Interviewer: The surface our minibinder covers belongs to a DUF930 domain-containing protein from Cohaesibacter: a helical patch of tryptophan and methionines, edged by charged residues, with strand and loop residues alongside.

The target sequence is: MISHTGKLSLVLLLAMASAYPQAALAMSNKMRAWLKDMVPQERMLQVCNMEAMGKLDADRLVDYTFSSPQIGDQTVKAGGAAYRRNGHWYKVSYSCDTSKDQMQVLKLTYKKGDEIPKDKWTQFNLFN

The starting binder is: NKRVERVLKKDVHAVRNDGLDMAQLKKVYLDFFELLVEAEKKGEITNQEFYMYLDQLLYAIYQAIVRLDQQ

Modelled complex:
């Protein structure tokens, strides 16, 4: 079995980092095919993560840095995430709603928090 | 966890250097995913460690997909 019901909820809390802008990722046929082959809730986490990175102008976004995201059928609420921009990490929370097939973001809002001091990066598994 | 870390290093190296196609990337992902599921079920890793390990592999995979798109 690829996943367990309880494990699916935990697994789909996975953080993603991307090396390029959300718009470029959304247009790629290979990326679209990859996302369709993922476990559905993981797909949703990836799609939401990529959209959030685009809105934040970030090159990395980790959804689980300070707390696990809350996952519904078509929602991700990441209250303890962190994003990297221009070599610096920042706290962020975001809420994401997707289409039924988890391939499109319908709504995403975020709230930026404080910069994470560099001496805390290793503790939280953040890197440059 | 030394076993998971050793497999992760091997998988990341393969993803970065072995010219894997999309089907091969999917197999690497699914195999590592199942390893993490088993390790967490046995209590060998925590939930956060599960995500930490998987994130590292997915980061490499997405970079590989970008390279494949540029060919």
């Amino acid at each position: 079995m690829i996943s367990h019901t309880g494990k699916l909820s935990l697994v789909l809390l996975l953080a993603m980092a991307s090396a390029y802008p959300q718009a470029a990722l959304a247009m790629s046929n290979k990326m679209r095919a990859w996302l369709k082959d993922m476990v559905p809730q993981e797909r949703m986490l990836q799609v939401c993560n990529m959209e959030a990175m685009g809105k934040l102008d970030a090159d990395r976004l980790v959804d689980y840095t300070f707390s696990s995201p809350q996952i519904g059928d078509q929602t991700v609420k990441a209250g303890g995430a962190a994003y990297r921009r221009n070599g610096h990490w920042y706290k962020v929370s975001y809420s994401c709603d997707t289409s039924k097939d988890q391939m499109q973001v319908l709504k995403l809002t975020y709230k930026k928090g404080d910069e994470i001091p560099k001496d805390k990066w290793t503790q939280f598994n953040l890197f440059n | 966890n030394k076993r998971v870390e050793r497999v992760l290093k091997k998988d990341v190296h393969a993803v970065r250097n072995d010219g894997l196609d999309m089907a091969q990337l999917k197999k690497v992902y699914l195999d590592f995913f199942e390893l993490l599921v088993e390790a967490e079920k046995k209590g060998e890793i925590t939930n956060q460690e599960f995500y930490m390990y998987l994130d590292q592999l997915l980061y490499a995979i997405y970079q590989a997909i970008v390279r494949l798109d540029q060919q």

How do they meet?

Designer: Binder helices 2 and 3 surround target Trp34, with salt bridges to target Lys30, Asp37 and Arg60. All structures and outcomes here are computed, and none has been measured experimentally. Each round mutates the baseline, the best design so far.

Interviewer: What does Asp69Glu do?

Designer: Predicted affinity is much higher, so it enters the baseline. Near the end of helix 3, aspartate hydrogen-bonds to target Ser28 and forms a salt bridge with target Lys30. Glutamate keeps the Ser28 bond, adds packing there, and trades the bridge for a hydrogen bond to the Lys30 backbone. Its extra methylene may offer better reach, though the binder also shifts, letting its Tyr29 bond to the backbone of target Val39.

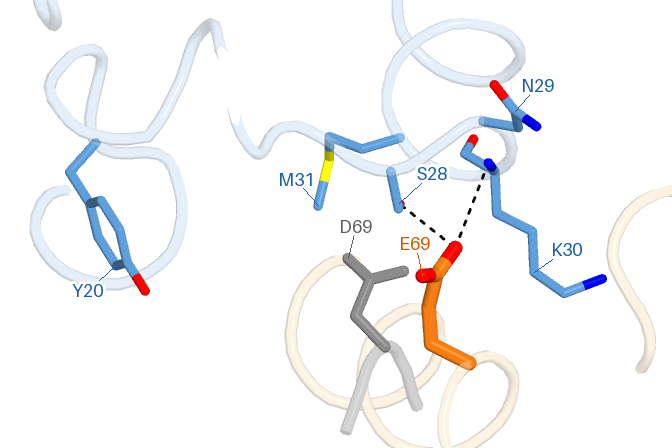
Asp69Glu, with the old side chain gray, the new one orange, and target residues including Ser28 and Lys30 blue. Each close-up shows one of several predicted models, with close polar atoms joined by dashes; the discussion ignores those that don't recur across predictions.

Interviewer: And Lys26Leu, in helix 2?

Designer: It is predicted to bind far more weakly, and the baseline stands. Lysine forms a salt bridge with target Asp37, which leucine cannot do. This baseline may depend on that bridge, but the variant has no reliable placement to show it.

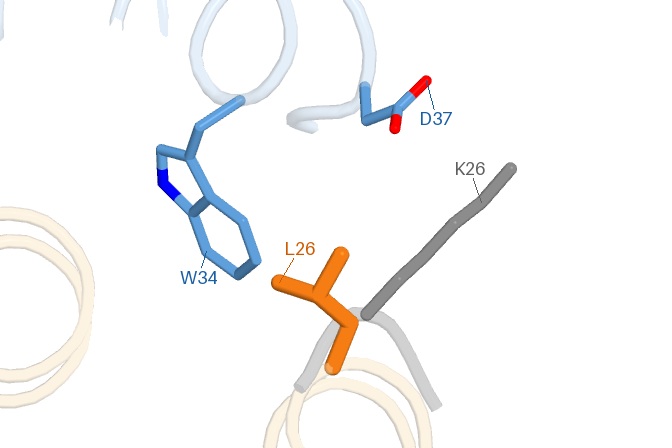
Lys26Leu laid onto the earlier pose, beside target Trp34 and Asp37.

Interviewer: What about Tyr29Asn, Asp55Ile and Leu58Tyr together?

Designer: A large predicted loss, so none is kept. In the baseline, Tyr29 lies against target Trp34, Met38 and Val39, while on helix 3 Asp55 hydrogen-bonds to target Tyr64 and Leu58 touches target Met38. Shrinking one packing residue, enlarging another and removing a polar bond could all hurt, but the new binding position is uncertain.

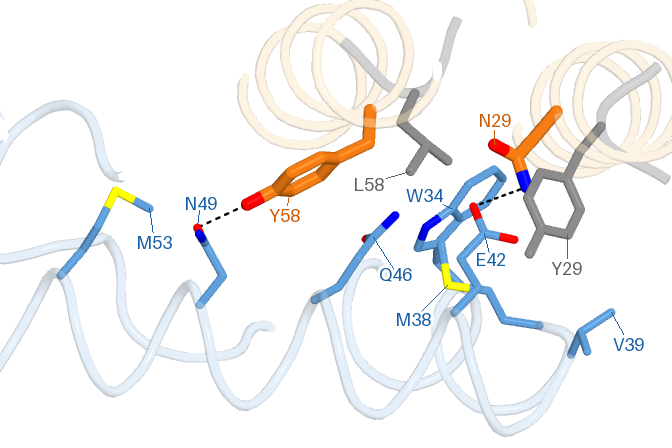
Tyr29Asn and Leu58Tyr near target Trp34, Met38 and Val39.

Interviewer: How does Met52Phe fare?

Designer: Predicted affinity is essentially unchanged, and methionine stays. This helix 3 position swaps packing against target Tyr64 for packing against target Asn125, plausibly an even trade.

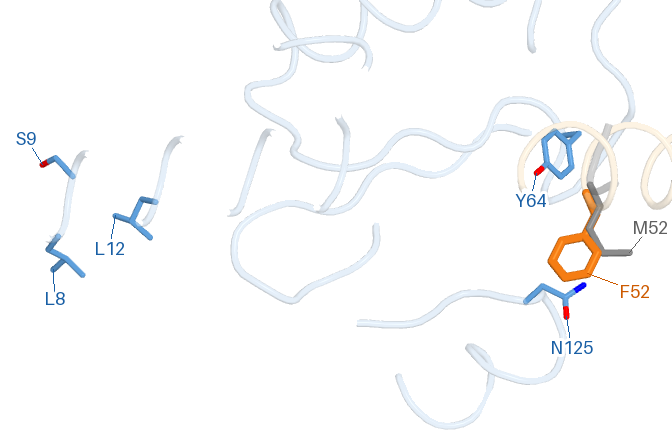
Met52Phe with target Tyr64 and Asn125.

Interviewer: And Met52Val with Ile65Met and Leu68Asp?

Designer: The modelled interface deteriorates sharply, so these are dropped. Valine also trades target Tyr64 for Asn125. Further along helix 3, Met65 loses isoleucine's contact with target Trp34, and Asp68 only grazes target Lys30, where leucine packed. Lost hydrophobic packing may outweigh any charge attraction, but the binder moves too, and no mutation can be singled out.

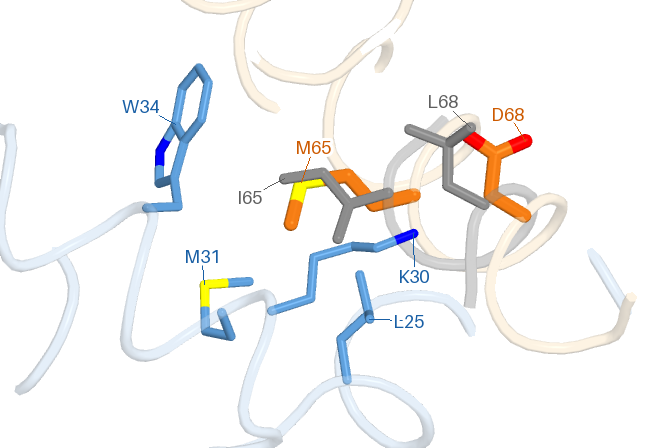
Ile65Met and Leu68Asp near target Lys30, Met31 and Trp34, with the old binder laid onto the new pose.

Interviewer: What comes of Met22Ile, Tyr29Ala and Tyr59Leu?

Designer: A much poorer predicted binder, which is discarded. Baseline Met22, on helix 2, rests on target Lys30 and Trp34, and Tyr59, on helix 3, on target Leu14 and Ser18. Alanine removes both the ring and hydroxyl of binder Tyr29. Reduced coverage of the target is a possible cause, though there is no dependable new pose to inspect.

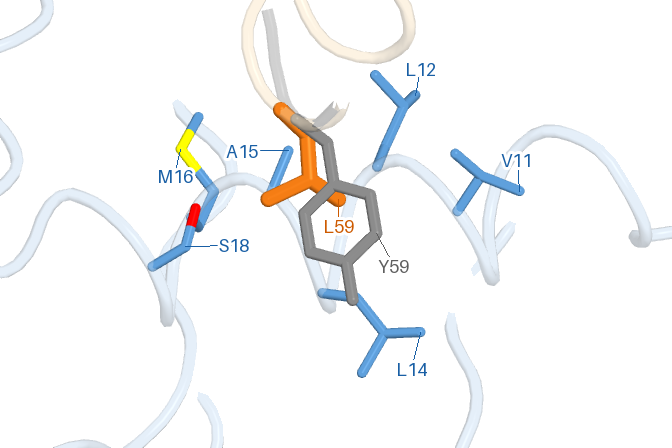
Tyr59Leu laid onto the earlier pose, near target Leu14 and Ser18.

Interviewer: What about Met22Gln, Leu54His and Tyr59His?

Designer: Predicted affinity is far lower, and the baseline holds. Three packing residues become more polar, including Leu54 on helix 3, which sits against target Glu42. Burying polar groups can be costly, but this variant cannot be placed with confidence, so that remains a guess.

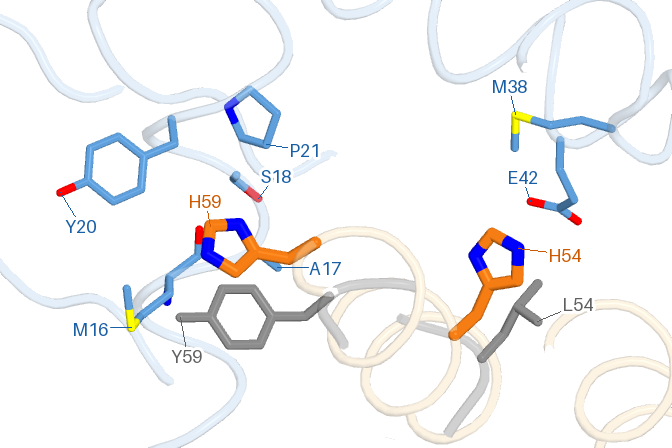
Tyr59His and Leu54His with target Ser18, Met38 and Glu42.

Interviewer: And Leu30Glu, Phe33Arg and Asn47Ser?

Designer: The modelled interface improves, and all three carry forward. On helix 2, Arg33 preserves phenylalanine's packing against target Val39 and Glu42 and adds a salt bridge to Glu42. Binder Leu30 hardly reached the target, and glutamate makes no lasting contact. On helix 3, Ser47 retains asparagine's hydrogen bond to target Ser68. Binder Tyr29 also gains a bond to target Glu42, and the binder's Gln48 backbone one to Ser68. Better pairing of Glu42 is an appealing explanation, although this round does not isolate it.

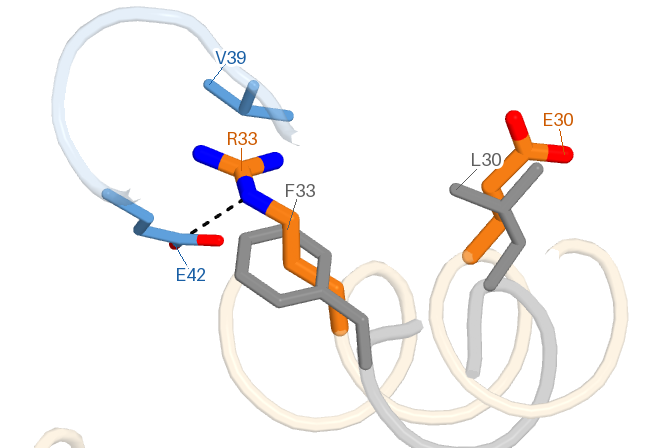
Phe33Arg and Leu30Glu beside target Val39 and Glu42.

Interviewer: How do Tyr29Phe, Arg33Met and Glu69Asp compare with that baseline?

Designer: They bring a large predicted loss and are set aside. Phe29 still covers target Trp34 and Met38, but lacks the hydroxyl that bonded to target Val39 and Glu42. Met33 loses the Glu42 salt bridge, and Asp69 returns from bonding the target Lys30 backbone to bridging its side chain. That reversal undoes an earlier predicted gain, so it probably contributes alongside the missing polar contacts.

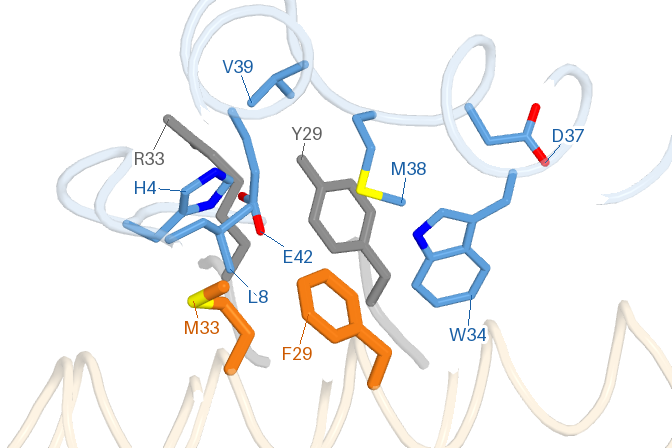
Tyr29Phe and Arg33Met with target Trp34, Met38, Val39 and Glu42.

Interviewer: What do Leu54Gln, Gln56Leu and Ile61Met do?

Designer: Predicted binding stays about level, so none is adopted. Along helix 3, Gln54 adds a hydrogen bond to target Glu42, position 56 has no stable contact either way, and Met61 touches target Trp34 as isoleucine did. The binder shifts and its Tyr29 loses the bond to target Val39, perhaps cancelling the new one.

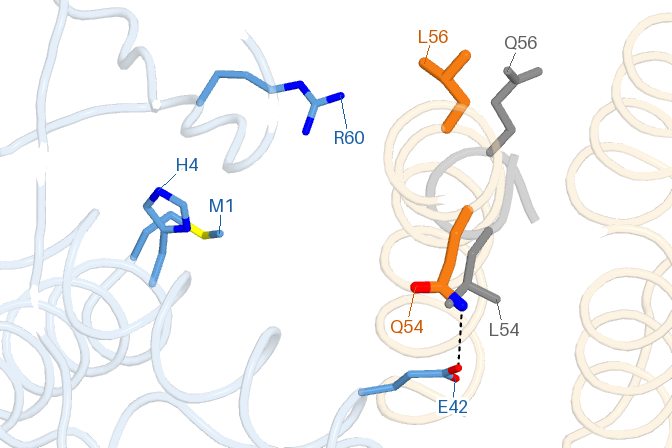
Gln56Leu and Leu54Gln with target Glu42 and Arg60.

Interviewer: And Ser47Glu, Gln48Thr and Asp55Tyr?

Designer: That variant is predicted to bind much more weakly and is not kept. Glu47 loses the bond to target Ser68. Thr48 bonds to Ser68 but gives up glutamine's contacts with target Ser67 and the Tyr64 backbone. Tyr55 bonds to the backbone of target Leu61 instead of to Tyr64. The binder moves, and its Tyr51 leaves target Tyr64 and Pro69, suggesting a poorer fit along this loop.

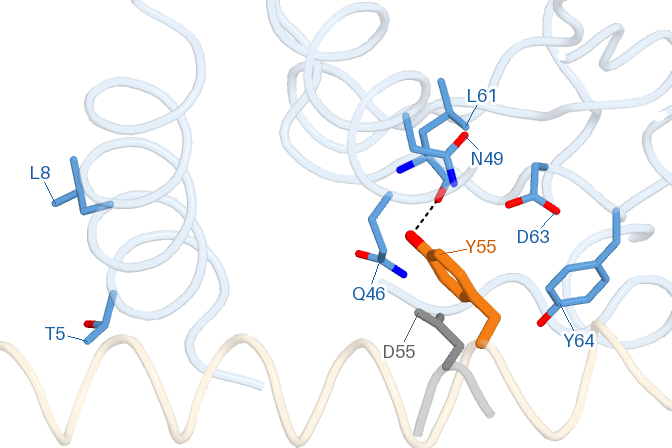
Asp55Tyr near target Leu61 and Tyr64.

Interviewer: What about Gln48Tyr alone?

Designer: There is no clear predicted change, and glutamine remains. Tyrosine packs against target Tyr64 in place of hydrogen bonds to that loop. Elsewhere, binder Tyr51 and Tyr59 gain hydrogen bonds while Met22 and Tyr51 lose some packing, which may balance out.

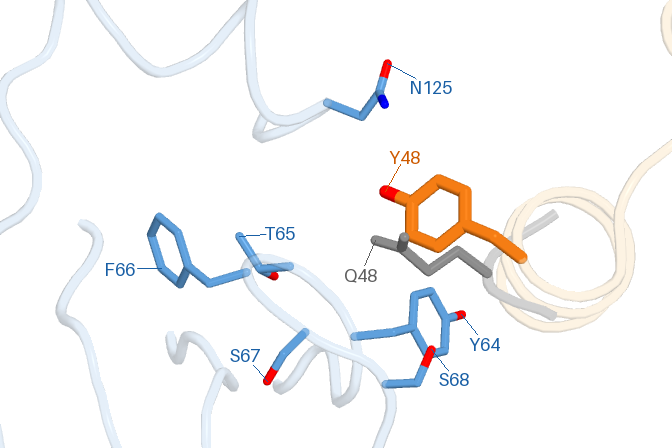
Gln48Tyr beside target Tyr64, Ser67 and Ser68.

Interviewer: And Tyr29Arg?

Designer: It is about as good a predicted binder, so the baseline stays. Arginine keeps contact with target Trp34 and forms a salt bridge with target Asp37, but loses tyrosine's hydrogen bonds and its packing on target Met38. A long side chain with a polar tip can apparently substitute here. Asparagine, alanine and phenylalanine lack that combination, though each came with other mutations.

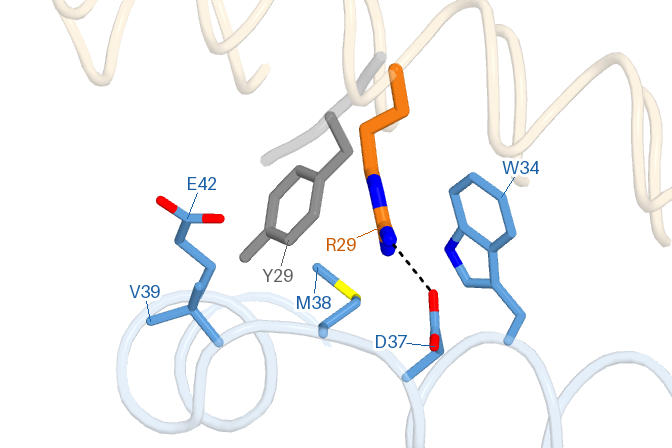
Tyr29Arg with target Trp34, Asp37 and Glu42.

Interviewer: What does Gln48Trp give?

Designer: Much the same predicted affinity, and it is not adopted. Tryptophan lies across target Tyr64, Phe66 and Ser67, replacing glutamine's hydrogen bonds, while binder Tyr62 loses hold of target Gln46. As with tyrosine, aromatic packing seems to compensate without offering an advantage.

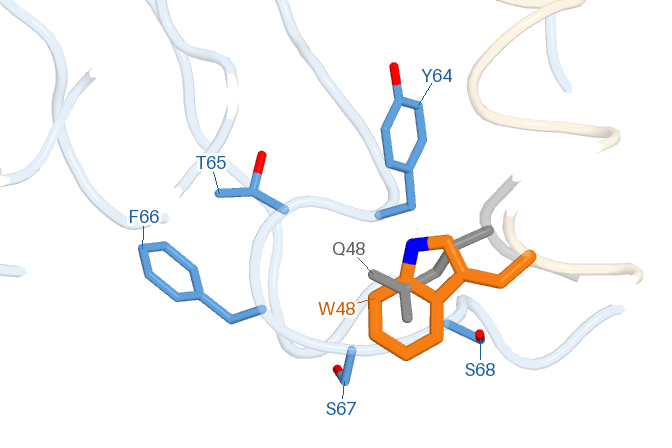
Gln48Trp beside target Tyr64, Phe66 and Ser67.

Interviewer: How about Leu25Tyr, Tyr62Asp and Ile65Val?

Designer: The modelled interface deteriorates greatly, and all three are dropped. On helix 2, Tyr25 only brushes target Trp34, where leucine packed. Asp62 loses the bond to target Gln46 and scarcely reaches target Met31. The smaller Val65 keeps Met31 but loses target Lys30 and Trp34. Together they probably leave the hydrophobic patch poorly covered.

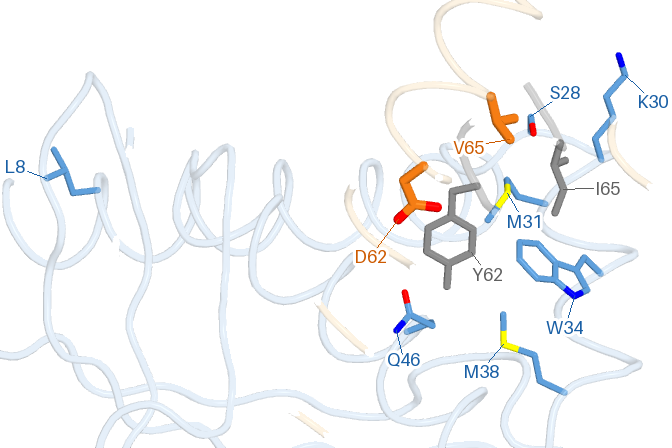
Tyr62Asp and Ile65Val with target Met31, Trp34 and Gln46.

Interviewer: What does Lys26Leu do on the present baseline?

Designer: Predicted affinity is higher, and leucine is kept. Here lysine touches target Asp37 without a salt bridge. Leucine maintains that contact and adds target Trp34, a natural partner for a hydrophobic side chain. The same mutation gave a large predicted loss when the bridge was present, so its value seems to depend on what the lysine is doing.

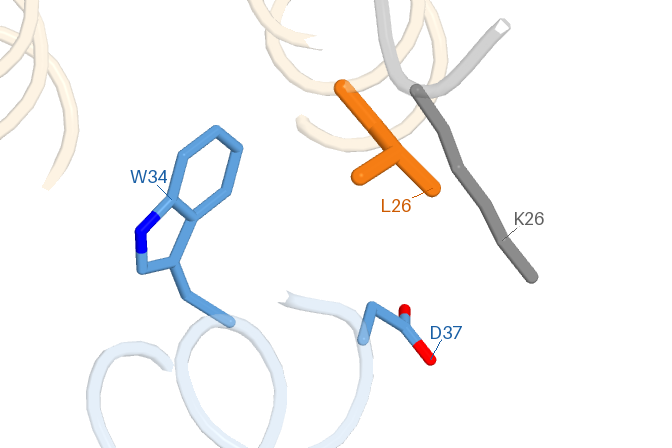
Lys26Leu beside target Trp34 and Asp37.

Interviewer: And Val28Thr, Phe50Tyr and Tyr62Asn?

Designer: This design is predicted to bind more tightly and becomes the baseline. Position 28, in helix 2, has no persistent target contact before or after. On helix 3, Tyr50 hydrogen-bonds to target Glu42, which phenylalanine hardly touched, and Asn62 preserves tyrosine's contact with target Met31 and bond to Gln46. As the binder shifts, its Leu58 reaches target Trp34 and its Met52 target Asn125, while its Asp55 loses the bond to target Tyr64. The added hydroxyl may help, but the credit cannot be divided.

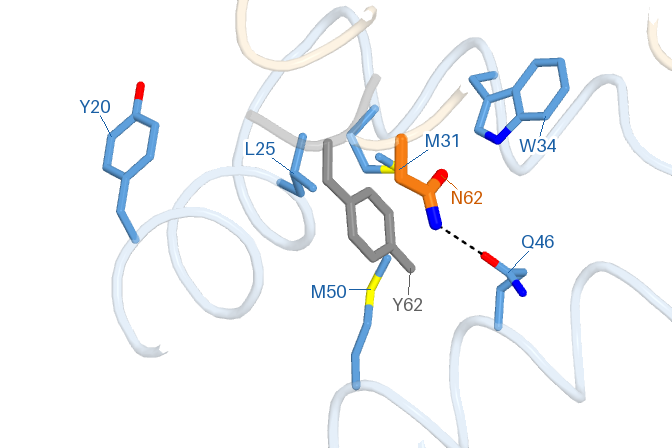
Tyr62Asn with target Met31, Trp34 and Gln46.

Interviewer: Which design is best overall?

Designer: That one, a far better predicted binder than the start. It carries Lys26Leu, Val28Thr, Leu30Glu, Phe33Arg, Asn47Ser, Phe50Tyr, Tyr62Asn and Asp69Glu.

Its sequence is: NKRVERVLKKDVHAVRNDGLDMAQLLKTYEDFRELLVEAEKKGEITSQEYYMYLDQLLYAINQAIVRLEQQ

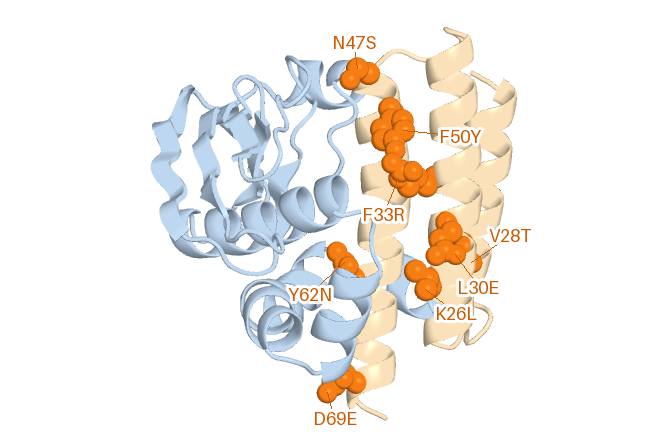
The final complex, with the target pale blue, the binder pale orange, and side chains that differ from the start as orange spheres.

Interviewer: So what does this target want from a binder?

Designer: The predictions favor hydrophobic cover around target Trp34, supplied by binder Met22, Leu26, Leu58, Ile61, Ile65 and the Tyr29 ring. They favor polar partners for target Glu42, here binder Arg33 and the hydroxyls of Tyr29 and Tyr50. Near target Ser28 and Lys30, glutamate at binder position 69 is strongly preferred to aspartate.

Binder Ser47, Gln48 and Tyr51 hold the target loop around Tyr64 and Ser68. There is some latitude: binder position 48 accepts aromatics, 29 accepts arginine, and 62 can bond to target Gln46 as either tyrosine or asparagine.

The predictions discourage removing a working salt bridge without a replacement. Less certainly, since those mutations came in groups, they also discourage aspartate at binder positions 62 and 68, replacing Asp55 with a hydrophobic or bulky residue, stripping polar partners from target Glu42, and thinning the packing around target Trp34.